An arginine stood out from a helix at one end of the binding site on the target, an FCP1 homology domain-containing protein from Spirochaetia. From there the site ran across a short strand and a stretch rich in tyrosine and acidic residues to an exposed leucine. A 65-residue minibinder lay over this surface with two helices. All structures and outcomes described here were computed rather than measured, and real binding may differ.

Target sequence: MKLVFDMDNTLSDDFGNKLRPGIKPLLERLKKEGHSLILWTNSGRARAIEILKRNELYEFFDTRIYREDYDPENKKLMKDISLIQADILIDDDPAEIAFNQKNKQKAILVKAYRGKEVETDEEETLKIYKAIQKVNKPFWLF

Starting binder sequence: SEEERRRLERELRALRRRFRAILQILDELERRGESSDSPAFKSAQRLFRRVRKSFEAVRLAKQQQ

Folding the sequences together gives this model.
Amino acid sequence: MKLVFDMDNTLSDDFGNKLRPGIKPLLERLKKEGHSLILWTNSGRARAIEILKRNELYEFFDTRIYREDYDPENKKLMKDISLIQADILIDDDPAEIAFNQKNKQKAILVKAYRGKEVETDEEETLKIYKAIQKVNKPFWLF
Amino acid sequence: SEEERRRLERELRALRRRFRAILQILDELERRGESSDSPAFKSAQRLFRRVRKSFEAVRLAKQQQ
Repeated sequence: MKLVFDMDNTLSDDFGNKLRPGIKPLLERLKKEGHSLILWTNSGRARAIEILKRNELYEFFDTRIYREDYDPENKKLMKDISLIQADILIDDDPAEIAFNQKNKQKAILVKAYRGKEVETDEEETLKIYKAIQKVNKPFWLF
Repeated sequence: SEEERRRLERELRALRRRFRAILQILDELERRGESSDSPAFKSAQRLFRRVRKSFEAVRLAKQQQ
């Protein structure tokens, strides 16, 4: 499948200093399973590249879309994943999730990661994987 | 009309192919270290926005069929 990930509060905290616990192993596993990974962020290009490279995430993504590419005037344009024929959006922003669901696209809302170690952060990464697997492997395969 | 719907579907597929090509260009420029202020970068970004606008218009027209 083609999977679209947000960056801020999905992969990392607000400042790109800490990664969501378990997120790198998740991305590694998804690539091993044959998924294509796409980054789509409202963050500016320079900031996003710095964060991705500092955290060794840059090479996980086959494609990267930044604010200057789709919303250069900062008009809060939505991430319409149908433009790239993506299968699932994974994002912490409820408005992005609602937009794509109304557009008949699969979307997984994640709890925003803020960099504080709370007990549920590892559970959130597991929930993300399980939700992806449900789309990828419908119940009739069991 | 059914013929018009199928024509619009073909147009959407063509626009998605163009969009993928533009993203590949942007990725190559970025990996090469091209300045984001360069004419090549700015041209690819303008085309991205133009294709997105066309896609939105065609999708709306298809929904009205």

Each trial was made on the best design so far, called the reference, and compared with it.

Trial 1 made the change R31→Y in the binder's first helix, where the arginine formed a salt bridge with target E59 but also lay near the like charge of target R64. Against the reference, the variant lost on predicted affinity. The tyrosine found no stable partner, and the binder's packing on target I65 and I84 was lost. The salt bridge was probably worth more than any relief from repulsion.

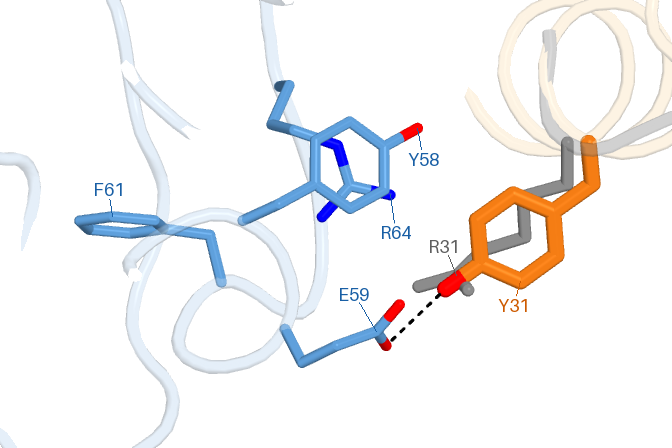
R31→Y beside target Y58, E59, F61 and R64, with the old side chain in gray, the new one in orange and target residues in blue. Each close-up shows one of several predicted models, with close polar atoms joined by dashes; some don't hold up in repeat predictions, and the text doesn't count them.

Trial 2 introduced F41→Y in the second helix, where the phenylalanine rested against target R45. The change left predicted affinity about as it was and was not kept. The tyrosine preserved the packing and added a hydrogen bond to R45, which may have done little more than replace a bond to water.

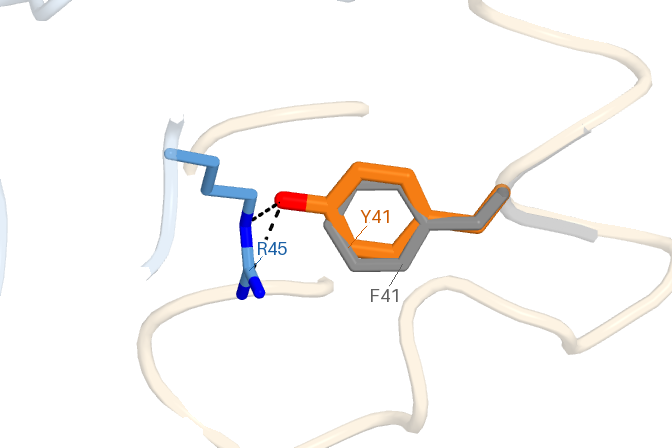
F41→Y beside target R45.

Trial 3 tested F48→Y, altering a second-helix ring that lay against target I65, D69 and Y70. With this change, affinity was expected to fall sharply. The tyrosine kept D69 and Y70 but lost I65, and nearby binder R52 lost its hold on target L77 and the Y70 backbone. The added hydroxyl may have been hard to accommodate near the nonpolar I65, displacing the ring and its neighbors.

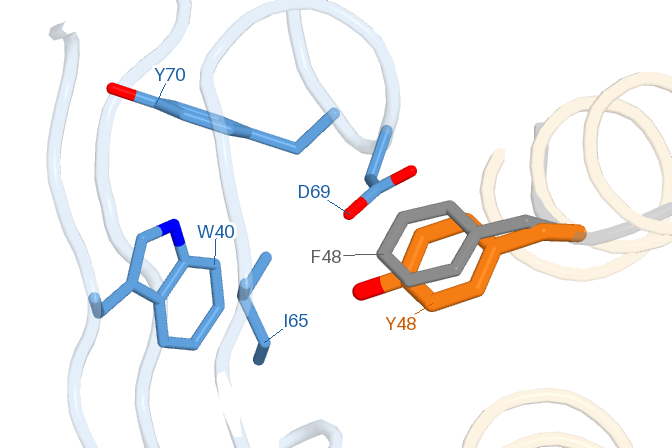
F48→Y among target W40, I65, D69 and Y70.

Trial 4 made the change E30→M in the first helix. The glutamate formed salt bridges with target R45 and R64, hydrogen-bonded to target Y58 and Y66, and touched target I49. The variant lost heavily to the reference on predicted affinity, and the binder could no longer be placed reliably on the target. Methionine has similar reach but no charge, so it presumably left the arginines and tyrosine hydroxyls without a partner.

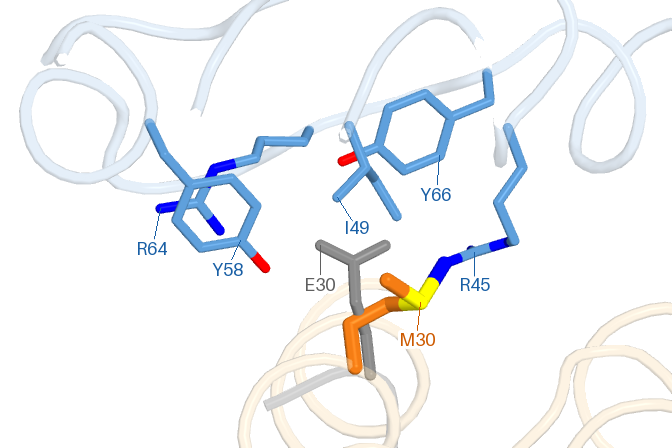
E30→M among target R45, I49, Y58, R64 and Y66.

Trial 5 introduced D27→F one turn earlier, replacing an aspartate paired with target R64. The change greatly weakened computed affinity. The ring only grazed target D62 and R64, and the salt bridge from binder R31 to target E59 disappeared too. The aspartate therefore seemed to support a wider charged network that a nonpolar ring could not maintain.

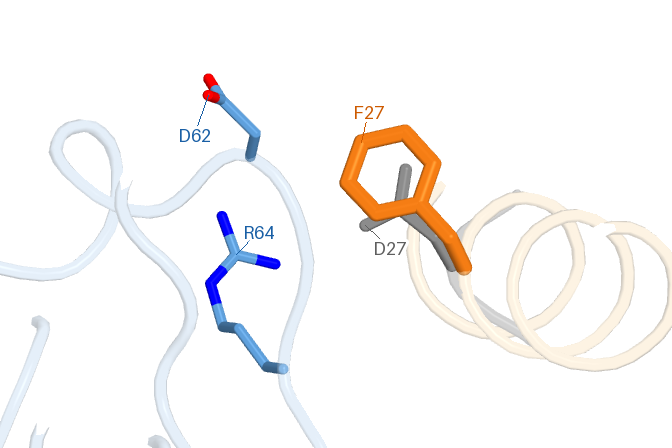
D27→F beside target D62 and R64.

Trial 6 tested L26→V at a first-helix position in only marginal contact with target R45 and D69. Affinity was expected to hold roughly steady, and the reference stayed in place. Valine was just as peripheral. Elsewhere, a new salt bridge from binder R49 to target E73 may have offset the loss of a hydrogen bond to target D69 and of packing on target I65 and I84.

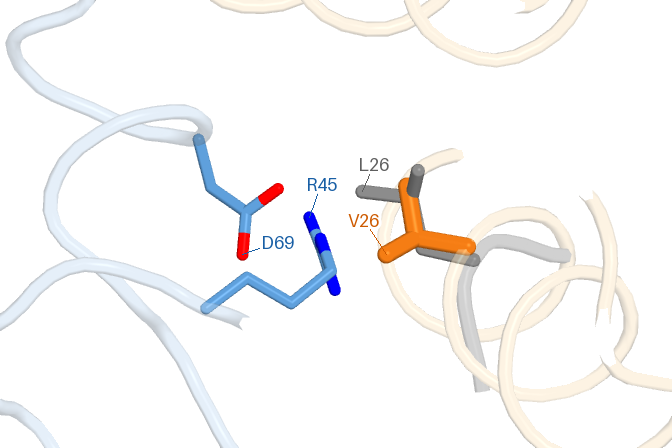
L26→V near target R45 and D69.

Trial 7 made the change R52→L in the second helix. The arginine hydrogen-bonded to the target backbone at Y70 and M78 and lay along target L77 and L83. Against the reference, the variant lost on modelled affinity. Leucine packed against Y70 and L83, but its side chain cannot donate hydrogen bonds, and the missing links to the backbone were the likely cost.

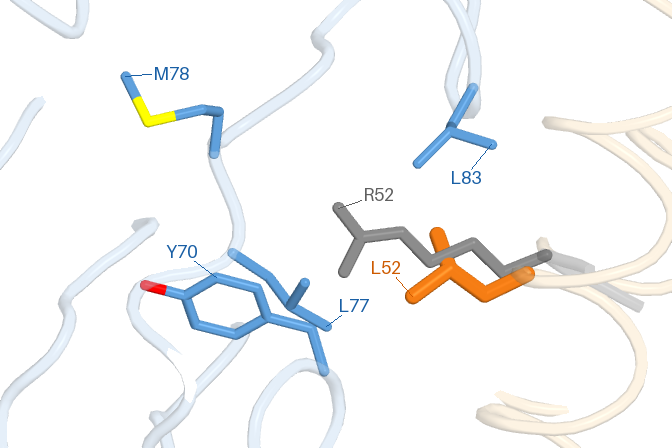
R52→L among target Y70, L77, M78 and L83.

Trial 8 introduced E30→R, replacing the glutamate held by target R45, R64, Y58 and Y66. The change severely weakened predicted affinity, and no dependable binding arrangement emerged. Placing a positive charge between the target's arginines probably turned attraction into repulsion.

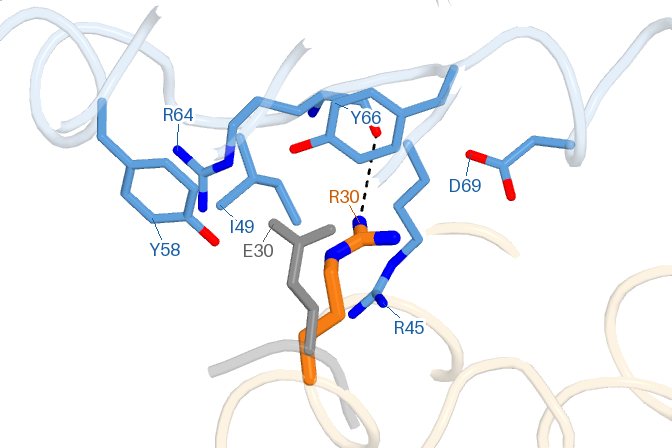
E30→R among target R45, I49, Y58, R64, Y66 and D69.

Trial 9 tested E30→N, putting a neutral amide in place of the carboxylate that joined those same arginines and tyrosines. Affinity was expected to fall steeply, and the binder's position was again uncertain. Asparagine can form hydrogen bonds but is shorter and uncharged. Together with the methionine and arginine results, this suggested that the site needed a negative charge, perhaps at the full reach of glutamate.

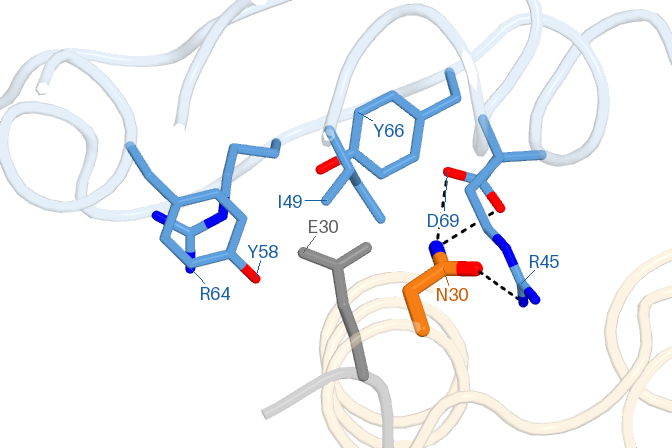
E30→N among target R45, I49, Y58, R64, Y66 and D69.

Trial 10 made the change F19→E in the first helix, where the ring covered target L83 and I84. The variant lost to the reference on predicted affinity by a wide margin. The glutamate touched only L83. Holding a charge against this hydrophobic patch probably meant shedding water with no salt bridge in return.

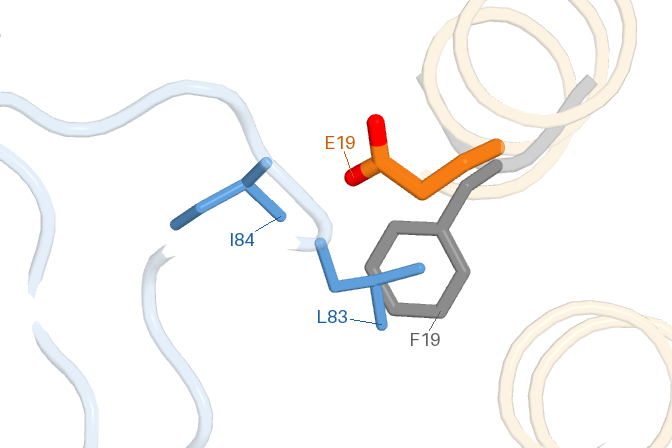
F19→E beside target L83 and I84.

Trial 11 introduced F55→L, altering a ring that met target L83 from the second helix. The change markedly weakened computed affinity. Leucine still reached L83, but binder F48 lost target I65 and binder R52 lost its bond to the target M78 backbone. The ring may have braced those neighbors, although the contacts did not fully explain so large an effect.

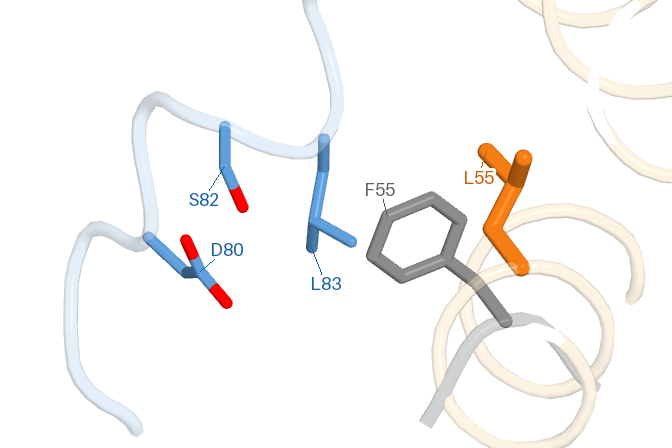
F55→L beside target D80, S82 and L83.

Trial 12 tested Q45→R in the binder's second helix, where the glutamine hydrogen-bonded to target D69. With this change, affinity was expected to fall. The new arginine formed a salt bridge with D69 and touched target E68, but it also came close to the target's own R45. Repulsion between the arginines plausibly outweighed the new pairing.

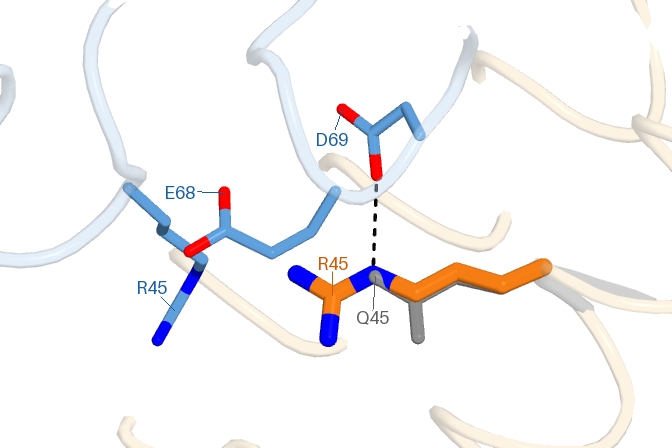
Binder Q45→R near target R45, E68 and D69.

Trial 13 made the change S36→N in the loop between the binder's helices, where the serine only brushed target R45. Against the reference, the variant won on predicted affinity and became the new reference. The asparagine packed against R45, and binder L26 settled onto target D69, while binder R52 lost target L77. The longer polar side chain probably closed a gap beside the arginine without adding a competing charge.

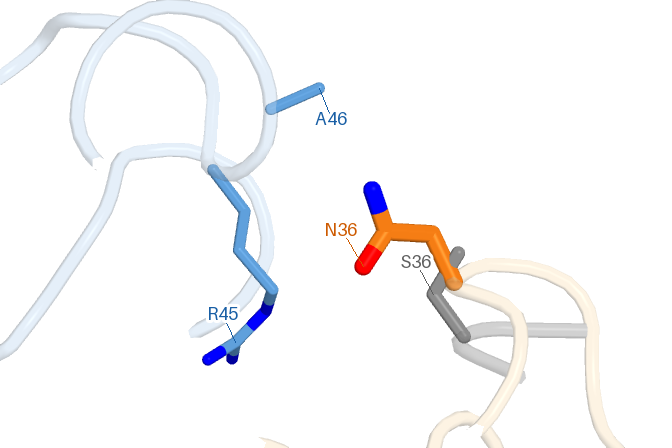
S36→N beside target R45 and A46.

Trial 14 introduced F19→W into this new reference, in which the phenylalanine touched only target L83. The change greatly weakened predicted affinity, even though the tryptophan reached target W40 and I84 as well as L83. The contacts alone did not explain the result, but the larger ring may have crowded the interface.

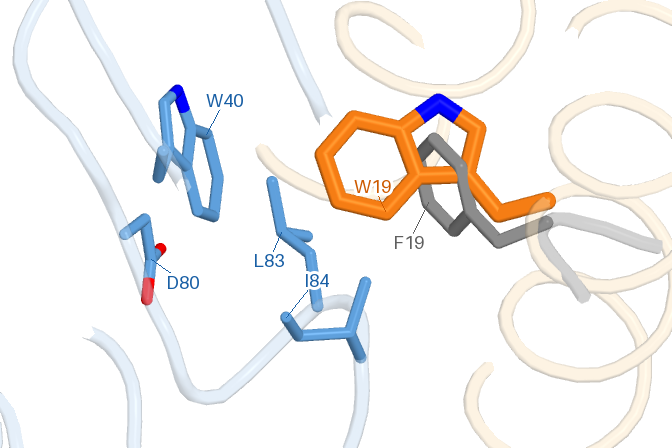
F19→W among target W40, D80, L83 and I84.

Trial 15 tested F19→A, reducing the same ring on target L83 to a methyl group. Affinity was expected to rise, and the change was carried forward with S36→N. Alanine still touched L83, which binder R16 and F48 now also reached, and binder R49 gained a hydrogen bond to the target E68 backbone. Some contacts were lost, including binder F48 with target Y70 and binder R59 with target S82. A small nonpolar residue probably let the helices settle around L83, consistent with the poor predictions for charged glutamate and bulky tryptophan.

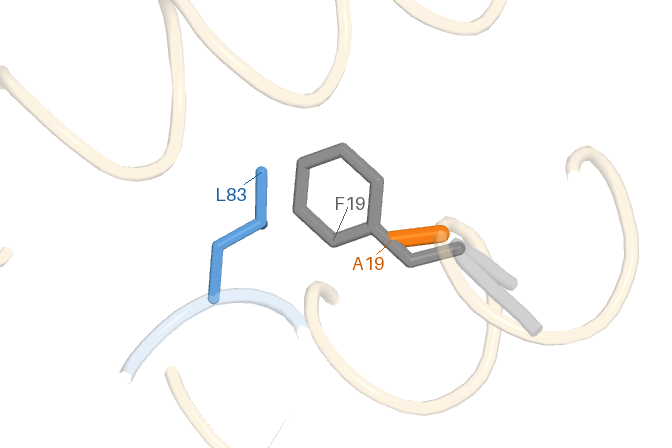
F19→A beside target L83.

Trial 16 made the change Q63→R near the end of the second helix, where the glutamine hydrogen-bonded to target N103. The variant roughly tied with the reference on predicted affinity and was not kept. The arginine scarcely reached N103, which suggested that this bond at the rim of the site contributed little.

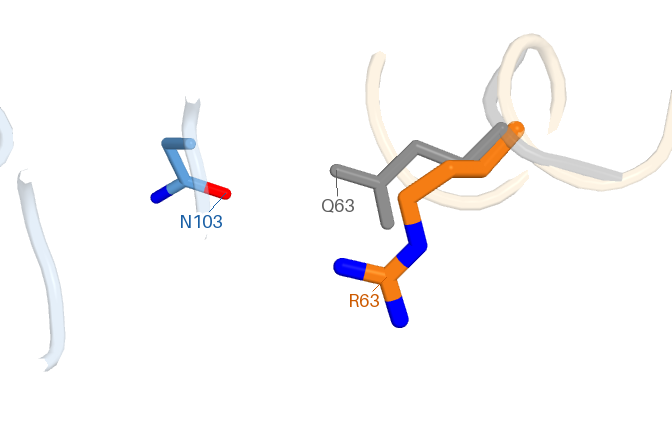
Q63→R beside target N103.

Trial 17 introduced R20→W in the first helix, where the arginine now lay near the like charge of target K2. The change left computed affinity essentially unchanged and was not kept. The tryptophan spread over target K2, I38, T63 and I84, but binder L23 lost T63 and binder R59 lost its hydrogen bond to target N103. The gains and losses appeared to cancel.

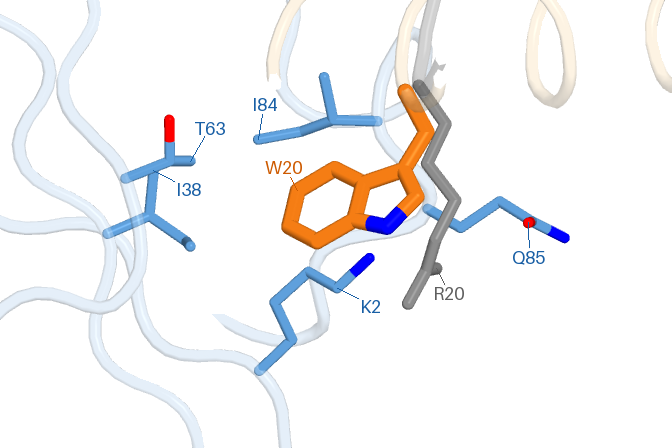
R20→W among target K2, I38, T63, I84 and Q85.

The best design overall carried F19→A/S36→N. Its predicted affinity was far better than that of the starting binder, and its interface was modelled with confidence.

Final binder sequence: SEEERRRLERELRALRRRARAILQILDELERRGESNDSPAFKSAQRLFRRVRKSFEAVRLAKQQQ

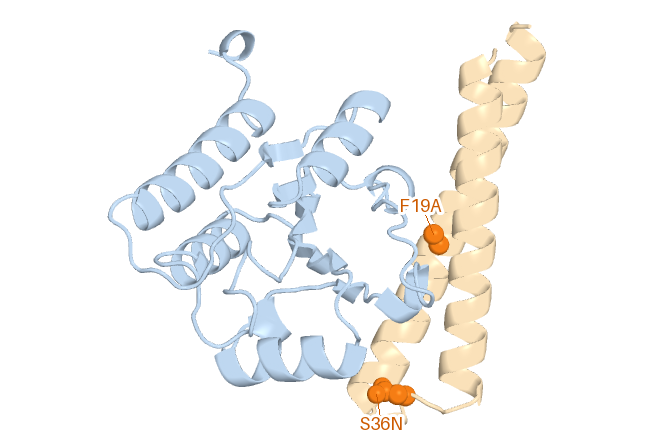
The final complex, with the target in pale blue, the binder in pale orange and the side chains changed by F19→A/S36→N as orange spheres.

At the charged end of the site, the predictions favored acidic binder residues: glutamate at position 30 to join target R45, R64, Y58 and Y66, and aspartate at 27 to pair with R64. Around them, they favored arginine at binder position 31 for target E59, asparagine at 36 against target R45, and neutral glutamine at 45 for target D69. Around target L83, they favored a small nonpolar residue at binder position 19, phenylalanines at 48 and 55, and an arginine at 52 able to bond to the target backbone. Binder positions 20, 26, 41 and 63 each tolerated the one substitute tried.

The predictions argued against removing the binder's acids at 27 and 30, bringing positive charge near target R45, adding a hydroxyl to binder F48, or placing a carboxylate or a larger ring at binder position 19. They favored side chains matched to the local charge and space over those that simply touched more of the target.